# Substitutions in a minibinder against an Rpn family protein

The target was an Rpn family recombination-promoting nuclease/putative transposase from Bacillales.

Target sequence: MAKQDRMLKQRVEKLRLASMDPEIRMQYEAREKALRDIESIRDDALEEGKLEGKLEGKKEGKEEVALTLLKEGMDIQFVIRMTGLSKEVVEKIATKLDN

Starting binder sequence: SLETMIEILERAKEIIRENPDRPISKKDIQNAKKILVIVEKILKKNSKELAKKYDKEYAKAKKKIDKDPSVEALEEAVDLALRIFEELVDELS

In silico complex, binder last:
Amino acid sequence: MAKQDRMLKQRVEKLRLASMDPEIRMQYEAREKALRDIESIRDDALEEGKLEGKLEGKKEGKEEVALTLLKEGMDIQFVIRMTGLSKEVVEKIATKLDN
Amino acid sequence: SLETMIEILERAKEIIRENPDRPISKKDIQNAKKILVIVEKILKKNSKELAKKYDKEYAKAKKKIDKDPSVEALEEAVDLALRIFEELVDELS
Repeated sequence: MAKQDRMLKQRVEKLRLASMDPEIRMQYEAREKALRDIESIRDDALEEGKLEGKLEGKKEGKEEVALTLLKEGMDIQFVIRMTGLSKEVVEKIATKLDN
Repeated sequence: SLETMIEILERAKEIIRENPDRPISKKDIQNAKKILVIVEKILKKNSKELAKKYDKEYAKAKKKIDKDPSVEALEEAVDLALRIFEELVDELS
């Protein structure tokens, strides 16, 4: 029952997309993605500007603690969750240990 | 900073509590023990007197995690670390 409902909903959405002119659909999807990307960048920049002076020291402190945790061999996933730093940032810090 | 470490340890405690019924993994055990090791190292670097004061409690916490792991044992380890850091901050201030 739930499987059939999910397939029906997927089929209805596929029919809606298929009825659009392919070039118009592609332009619409690209525009929607671009607007979401711009909005995300603006939100990130605004958040950074509000907290820039305060967070620069706090971010560096979290990165120092992350380095200390990683030096001891703490699990990277746990360090990400504990510090709130991104996976990319924590992995870059782990690279610093090899220097 | 010590304040940042306290904040991160409080988050570690929240992570441990998110699912109190979860099975305790080998990673959970190692993570808690490494928290204790890190706290011990920082304490020894900053106050030999406090490090000696807590030697016995470290050993007890590490043994408990190894021999009878539970969410409560993991929480106790993080709580010990937090208590030690709070006392260290008071000593250094």

All structures and binding effects described here were predicted, not measured.

## 1. E18Y/K27R/K41L

Predicted binding fell with E18Y/K27R/K41L relative to the starting design, the initial baseline. Binder Glu18 (helix 1), Lys27 and Lys41 (both helix 2) had formed salt bridges with target Arg81, Asp75 and Glu72, respectively. The mutant had no reliable pose. Removing the charges at 18 and 41 may have mattered, but no substitution could be blamed individually.

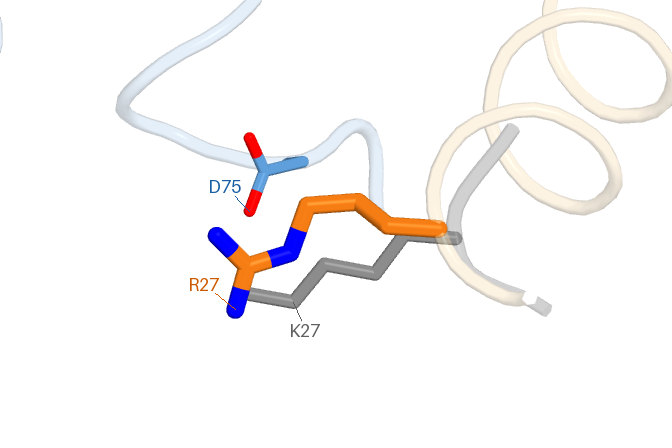
K27R near target Asp75, with the old side chain gray, the new one orange and target residues blue. Here and below, any dashes link polar atoms that lie close in one sampled model; only those that persist from model to model count as bonds in the text.

## 2. T4I

T4I was expected to bind more tightly than the baseline. In binder helix 1, Thr4 had rested against target Gly61, Lys62 and Val65. Ile4 contacted Lys58, Gly61 and Lys62, and binder Glu7 gained a salt bridge to target Lys62. Isoleucine probably suited the nonpolar surface offered by glycine and the lysine stems. This mutant became the baseline.

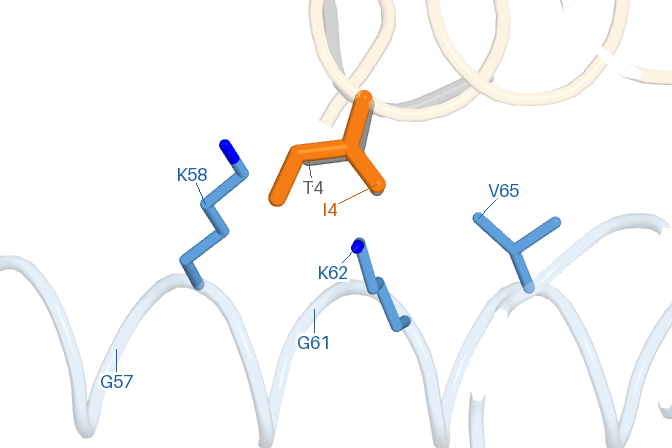
T4I with target Gly57, Lys58, Gly61, Lys62 and Val65.

## 3. A12G

The prediction for A12G was a tighter binder. Ala12, in binder helix 1, had packed against target Met82, whereas Gly12 only grazed Phe78 and Met82. Binder Glu7 lost its bridge to target Lys62, and binder Arg11 lost a hydrogen bond to the target's Arg81 backbone. These losses did not explain the gain, but A12G was carried forward.

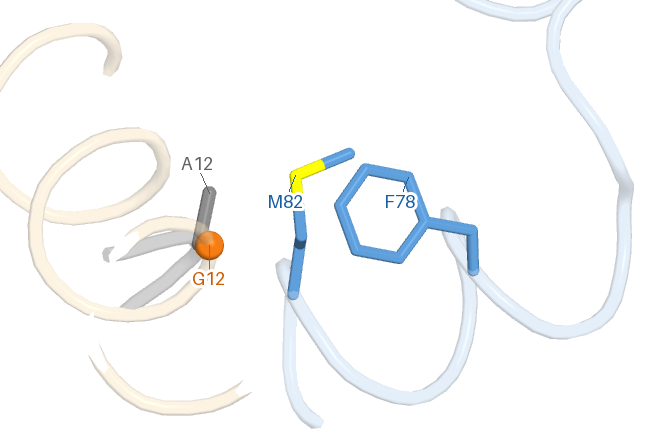
A12G with target Phe78 and Met82.

## 4. R11F

With R11F, predicted affinity dropped sharply. Arg11, in binder helix 1, had lain against target Met82, close to the like charge of Arg81. Phenylalanine might have relieved that repulsion, yet no dependable pose emerged. A rigid, wholly nonpolar ring may have fitted this site poorly, and the baseline stood.

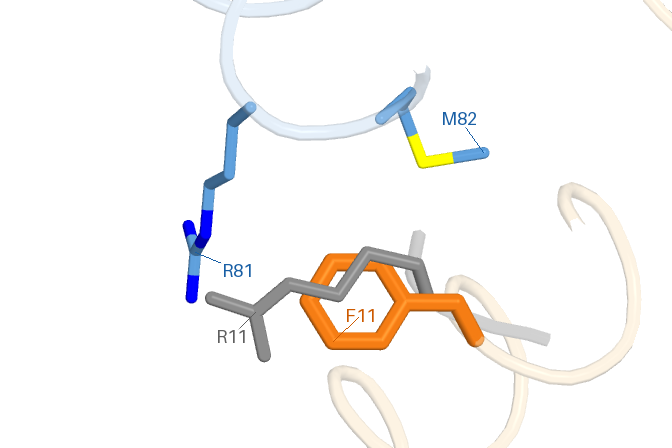
R11F with target Arg81 and Met82.

## 5. S1V/E7D/K41N

Computed binding went steeply down for S1V/E7D/K41N, which was discarded. Binder Ser1, at the N-terminus, had only brushed target Glu64 and Val65, while binder Glu7 and Lys41 had paired with target Lys58 and Glu72. The mutant could not be placed confidently. Aspartate has a shorter reach and asparagine lacks charge, so both salt bridges were plausible casualties.

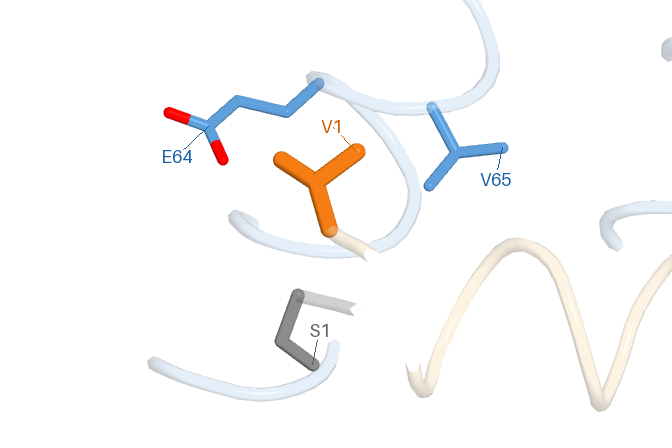
S1V, laid onto the earlier design's pose, with target Glu64 and Val65.

## 6. E18L/K34D/V37M

One would expect E18L/K34D/V37M to bind far more weakly than the baseline, and it was dropped. Binder Leu18 gave up the bridge to target Arg81. In binder helix 2, Lys34 had hydrogen-bonded to the target's Glu72 backbone and packed against Glu72, Gly73 and Met74; Asp34 retained only Met74. Binder Met37 lost valine's contact with Glu72.

Binder Ile35 and Ile38 picked up target Phe78 and Met74, respectively, but binder Lys27 lost its packing on target Asp75, and binder Asn31 its hydrogen bond to that residue's backbone. Placing an aspartate near acidic Glu72 may have added to the damage.

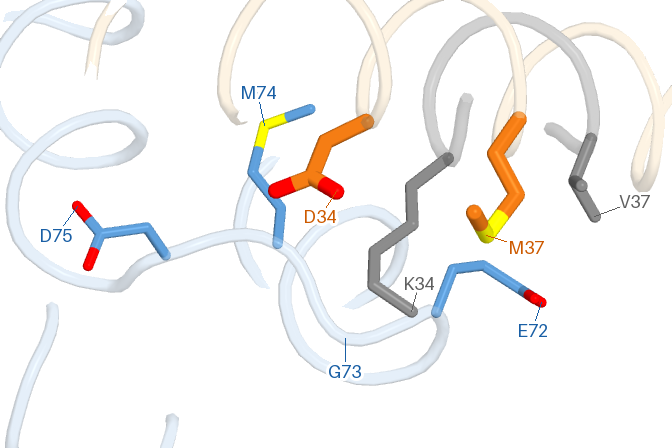
K34D and V37M with target Glu72, Gly73, Met74 and Asp75.

## 7. I4T/I8N/K41E

I4T/I8N/K41E came out as a much looser binder in the prediction and was not kept. Binder Ile4 had covered target Gly61 and Lys62, and Ile8, a helical turn away, had met Lys62, Val65, Met82 and Thr83. No trustworthy pose remained. The mutant made both positions polar and turned the binder's partner for target Glu72 into a like charge; any of these could have contributed.

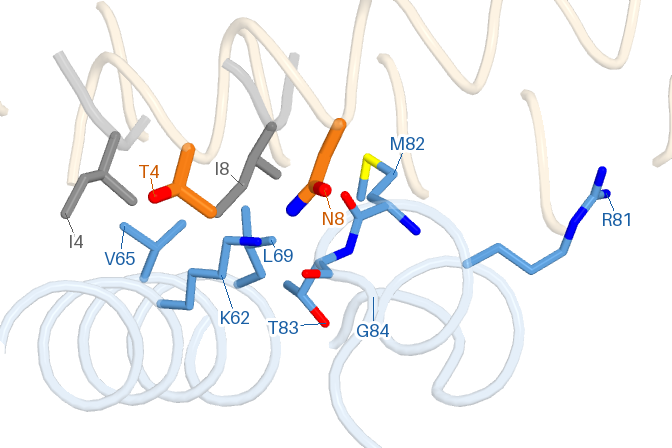
I8N and I4T, laid onto the earlier design's pose, with target Lys62, Val65, Leu69, Arg81, Met82, Thr83 and Gly84.

## 8. N31R

N31R neither raised nor lowered predicted affinity appreciably. Asn31, in binder helix 2, had touched target Phe78 and hydrogen-bonded to the Asp75 backbone. Arg31 packed against Met74 and Phe78 and formed a salt bridge with Asp75, while binder Lys27 lost its own. One partner apparently replaced another, and the baseline was retained.

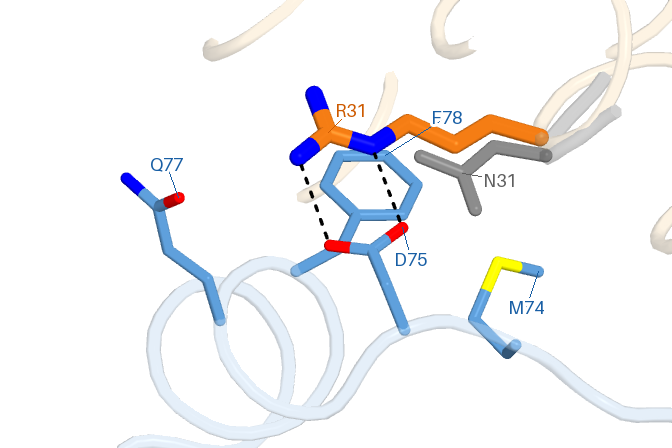
N31R with target Met74, Asp75, Gln77 and Phe78.

## 9. E18D/K27R/N31E

For E18D/K27R/N31E, modelled binding moved strongly downward. Binder Glu18 had paired with target Arg81, while binder Lys27 and Asn31 had both engaged target Asp75. The mutant lacked a credible pose and was set aside. A shortened acid at 18 and a new negative charge near Asp75 were possible causes, though neither was isolated.

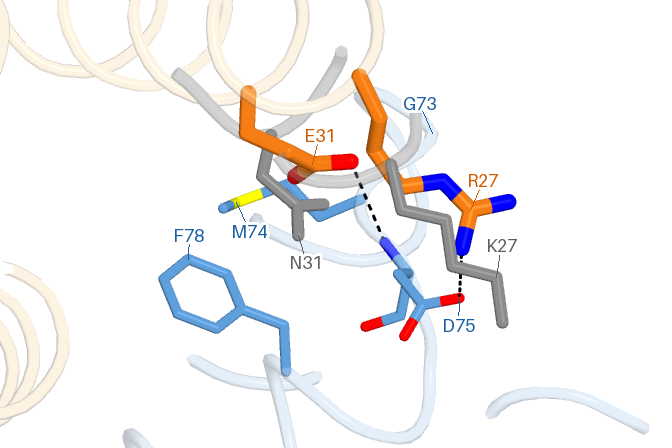
N31E and K27R with target Gly73, Met74, Asp75 and Phe78.

## 10. R11N

R11N was expected to bind about as tightly as the baseline, which stayed in place. Binder Asn11 kept the packing on target Met82, added a hydrogen bond to its backbone and removed the positive charge near Arg81. Together with R11F, this suggested that the position tolerated a polar side chain better than phenylalanine.

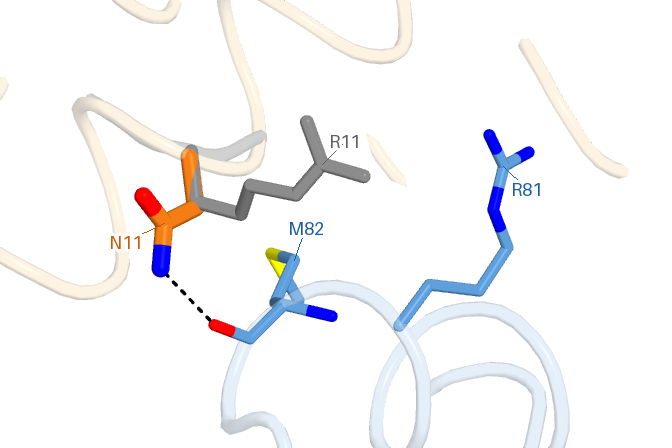
R11N with target Arg81 and Met82.

## 11. M5Y/G12A/K34V

The calculation made M5Y/G12A/K34V likely tighter than the baseline. Tyr5, in binder helix 1, contacted target Val65 as methionine had, and the restored Ala12 packed against Phe78 and Met82. Binder Val34 gave up lysine's hydrogen bond to the target's Glu72 backbone but added Leu69 to its contacts with Glu72, Gly73 and Met74.

Binder Glu7 regained target Lys62, while binder Ile35 and Ile38 gained target Met74 and Thr68, respectively. Broader nonpolar packing probably helped, although no single substitution could be credited, especially as glycine had earlier outperformed alanine at 12. All three were carried forward.

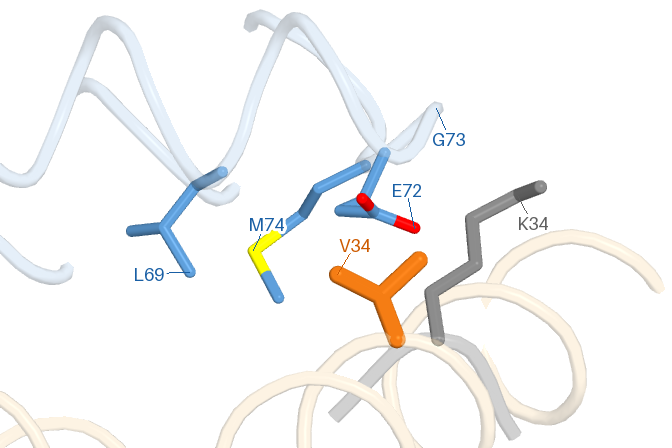
K34V with target Leu69, Glu72, Gly73 and Met74.

## 12. I8A

Predicted affinity was essentially unchanged by I8A, which was not adopted. Binder Ile8 had contacted target Val65, Met82 and Thr83, whereas Ala8 reached only Met82. Binder Glu7 also lost target Lys62, and binder Ile15 lost target Met82. The contacts did not explain this tolerance, but isoleucine's bulk appeared dispensable.

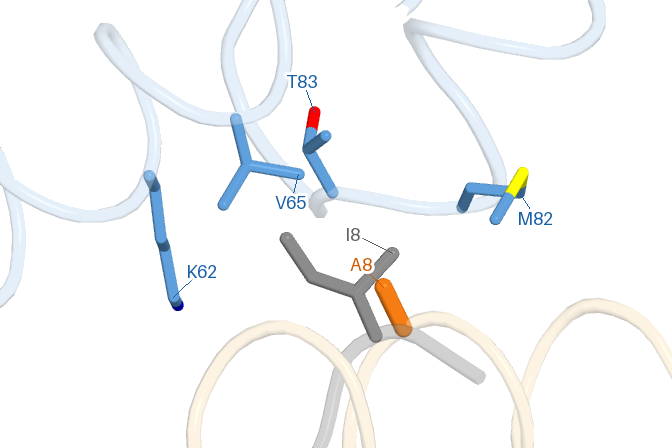
I8A with target Lys62, Val65, Met82 and Thr83.

## 13. V37I

Computed binding showed no real shift with V37I, leaving the baseline intact. Both side chains only skimmed target Glu72 from binder helix 2. At this edge of the interface, the extra carbon presumably found little to cover.

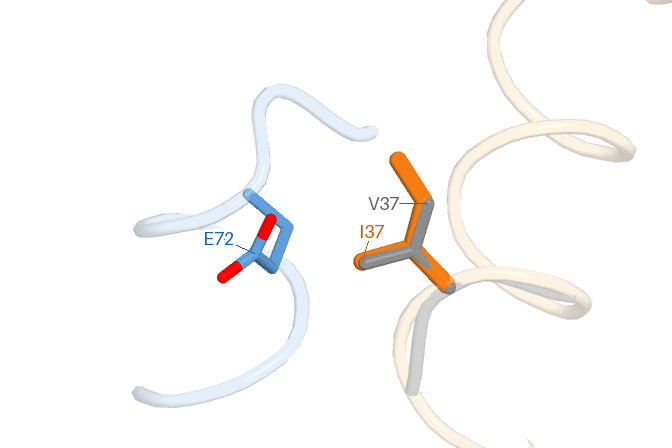
V37I with target Glu72.

## 14. R11N/I38V/L82I

One would expect R11N/I38V/L82I to bind roughly as well as the baseline, and it was not kept. Binder Asn11 again hydrogen-bonded to the target's Met82 backbone. Binder Val38, shorter than isoleucine, held target Thr68 and Glu72 but lost Leu69. The binder's own residue 82, in helix 4, made no persistent target contact as leucine or isoleucine.

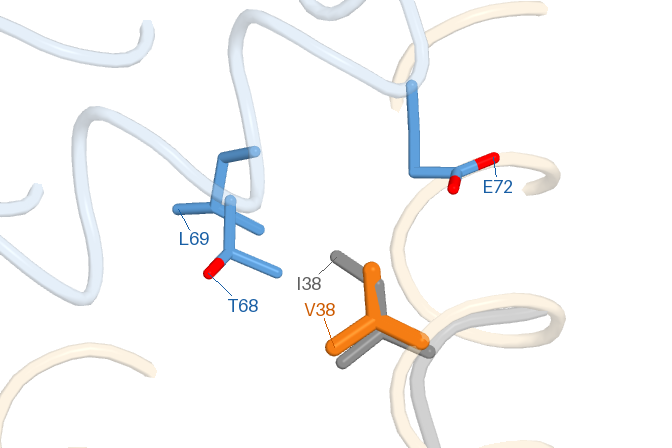
I38V with target Thr68, Leu69 and Glu72.

## 15. R11N

R11N alone was predicted to be on par with the current baseline, which was retained. Binder Asn11 packed against target Met82, as arginine had, and bonded to its backbone. As before, the added hydrogen bond brought no evident advantage.

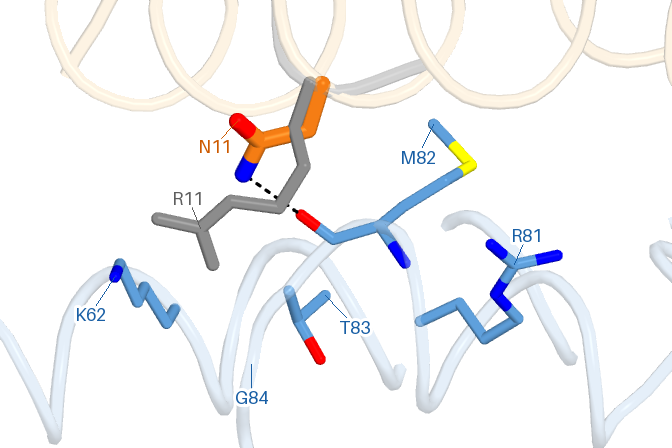
R11N with target Lys62, Arg81, Met82, Thr83 and Gly84.

## 16. E7R/R11H/I38F

With E7R/R11H/I38F, modelled affinity was greatly lowered, and the mutant was dropped. Binder Arg7 replaced salt bridges to target Lys58 and Lys62 with a like charge near Lys58. Binder His11 stayed on target Met82 and hydrogen-bonded to the Arg81 and Met82 backbones. Binder Phe38 kept target Thr68 and Leu69 but exchanged Glu72 for Val65. The charge reversal was the most obvious liability, though it was not tested alone.

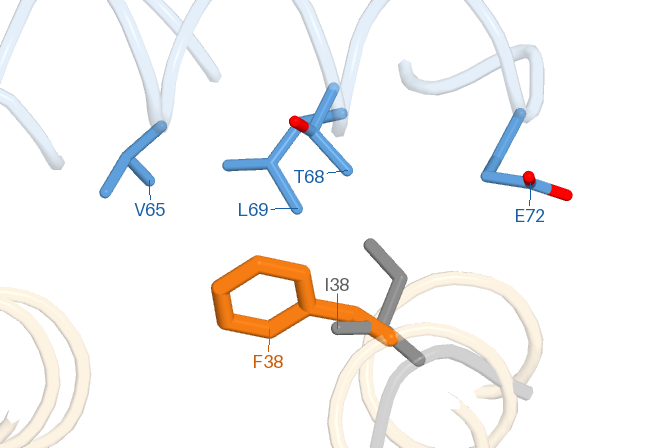
I38F with target Val65, Thr68, Leu69 and Glu72.

## 17. K27E

K27E moved predicted binding little in either direction and was not adopted. Binder Glu27 still lay against target Asp75, but the salt bridge was gone. Since even charge reversal was tolerated, that pairing probably contributed little.

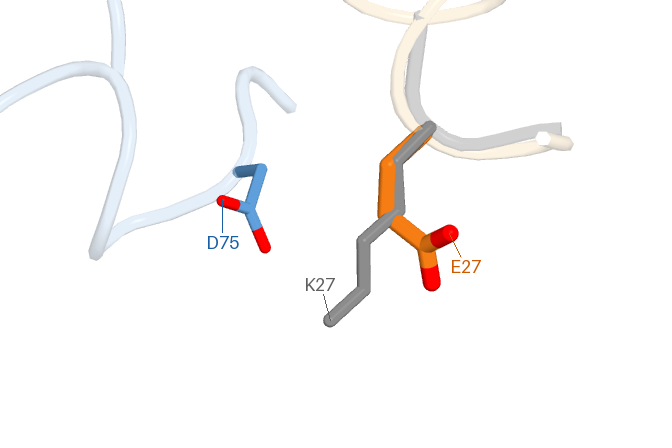
K27E with target Asp75.

## What the predictions favored

The best design came from mutant 11 and differed from the start by T4I/M5Y/K34V. It was predicted to bind far better than the starting design, with a confidently modelled interface.

Best binder sequence: SLEIYIEILERAKEIIRENPDRPISKKDIQNAKVILVIVEKILKKNSKELAKKYDKEYAKAKKKIDKDPSVEALEEAVDLALRIFEELVDELS

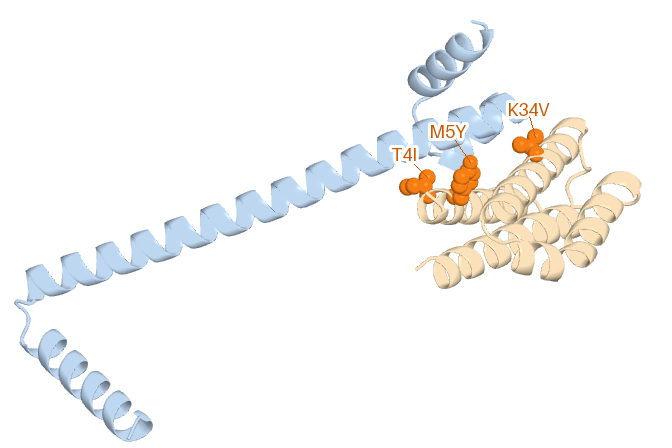
The final complex, with the target pale blue, the binder pale orange and side chains that differ from the start as orange spheres.

The predictions favored nonpolar coverage from two binder helices. In helix 1, Ile4 against target Gly61 and Lys62 gave the clearest individual gain that was retained. Binder Tyr5, Ile8, Ala12 and Ile15 covered the target's Val65, Phe78 and Met82 surface, with small side chains suiting 12 and alanine tolerated at 8. In helix 2, binder Val34, Ile35 and Ile38 covered target Thr68, Leu69 and Met74, while Asn31 or Arg31 engaged target Asp75 and Phe78.

Around this packing, the predictions favored keeping binder Glu7 opposite target Lys58 and Lys62, Glu18 opposite Arg81, and Lys41 opposite Glu72. Every mutant that altered one of these fared worse, although each carried other substitutions too. Binder position 27 tolerated glutamate, 37 accepted isoleucine, and 11 accepted arginine or asparagine.

The clearest thing to avoid was phenylalanine at binder position 11. On the weaker evidence of combined substitutions, the predictions also disfavored a positive charge at 7, asparagine at 8, and acidic side chains at 31, 34 or 41, near the target's Glu72 and Asp75.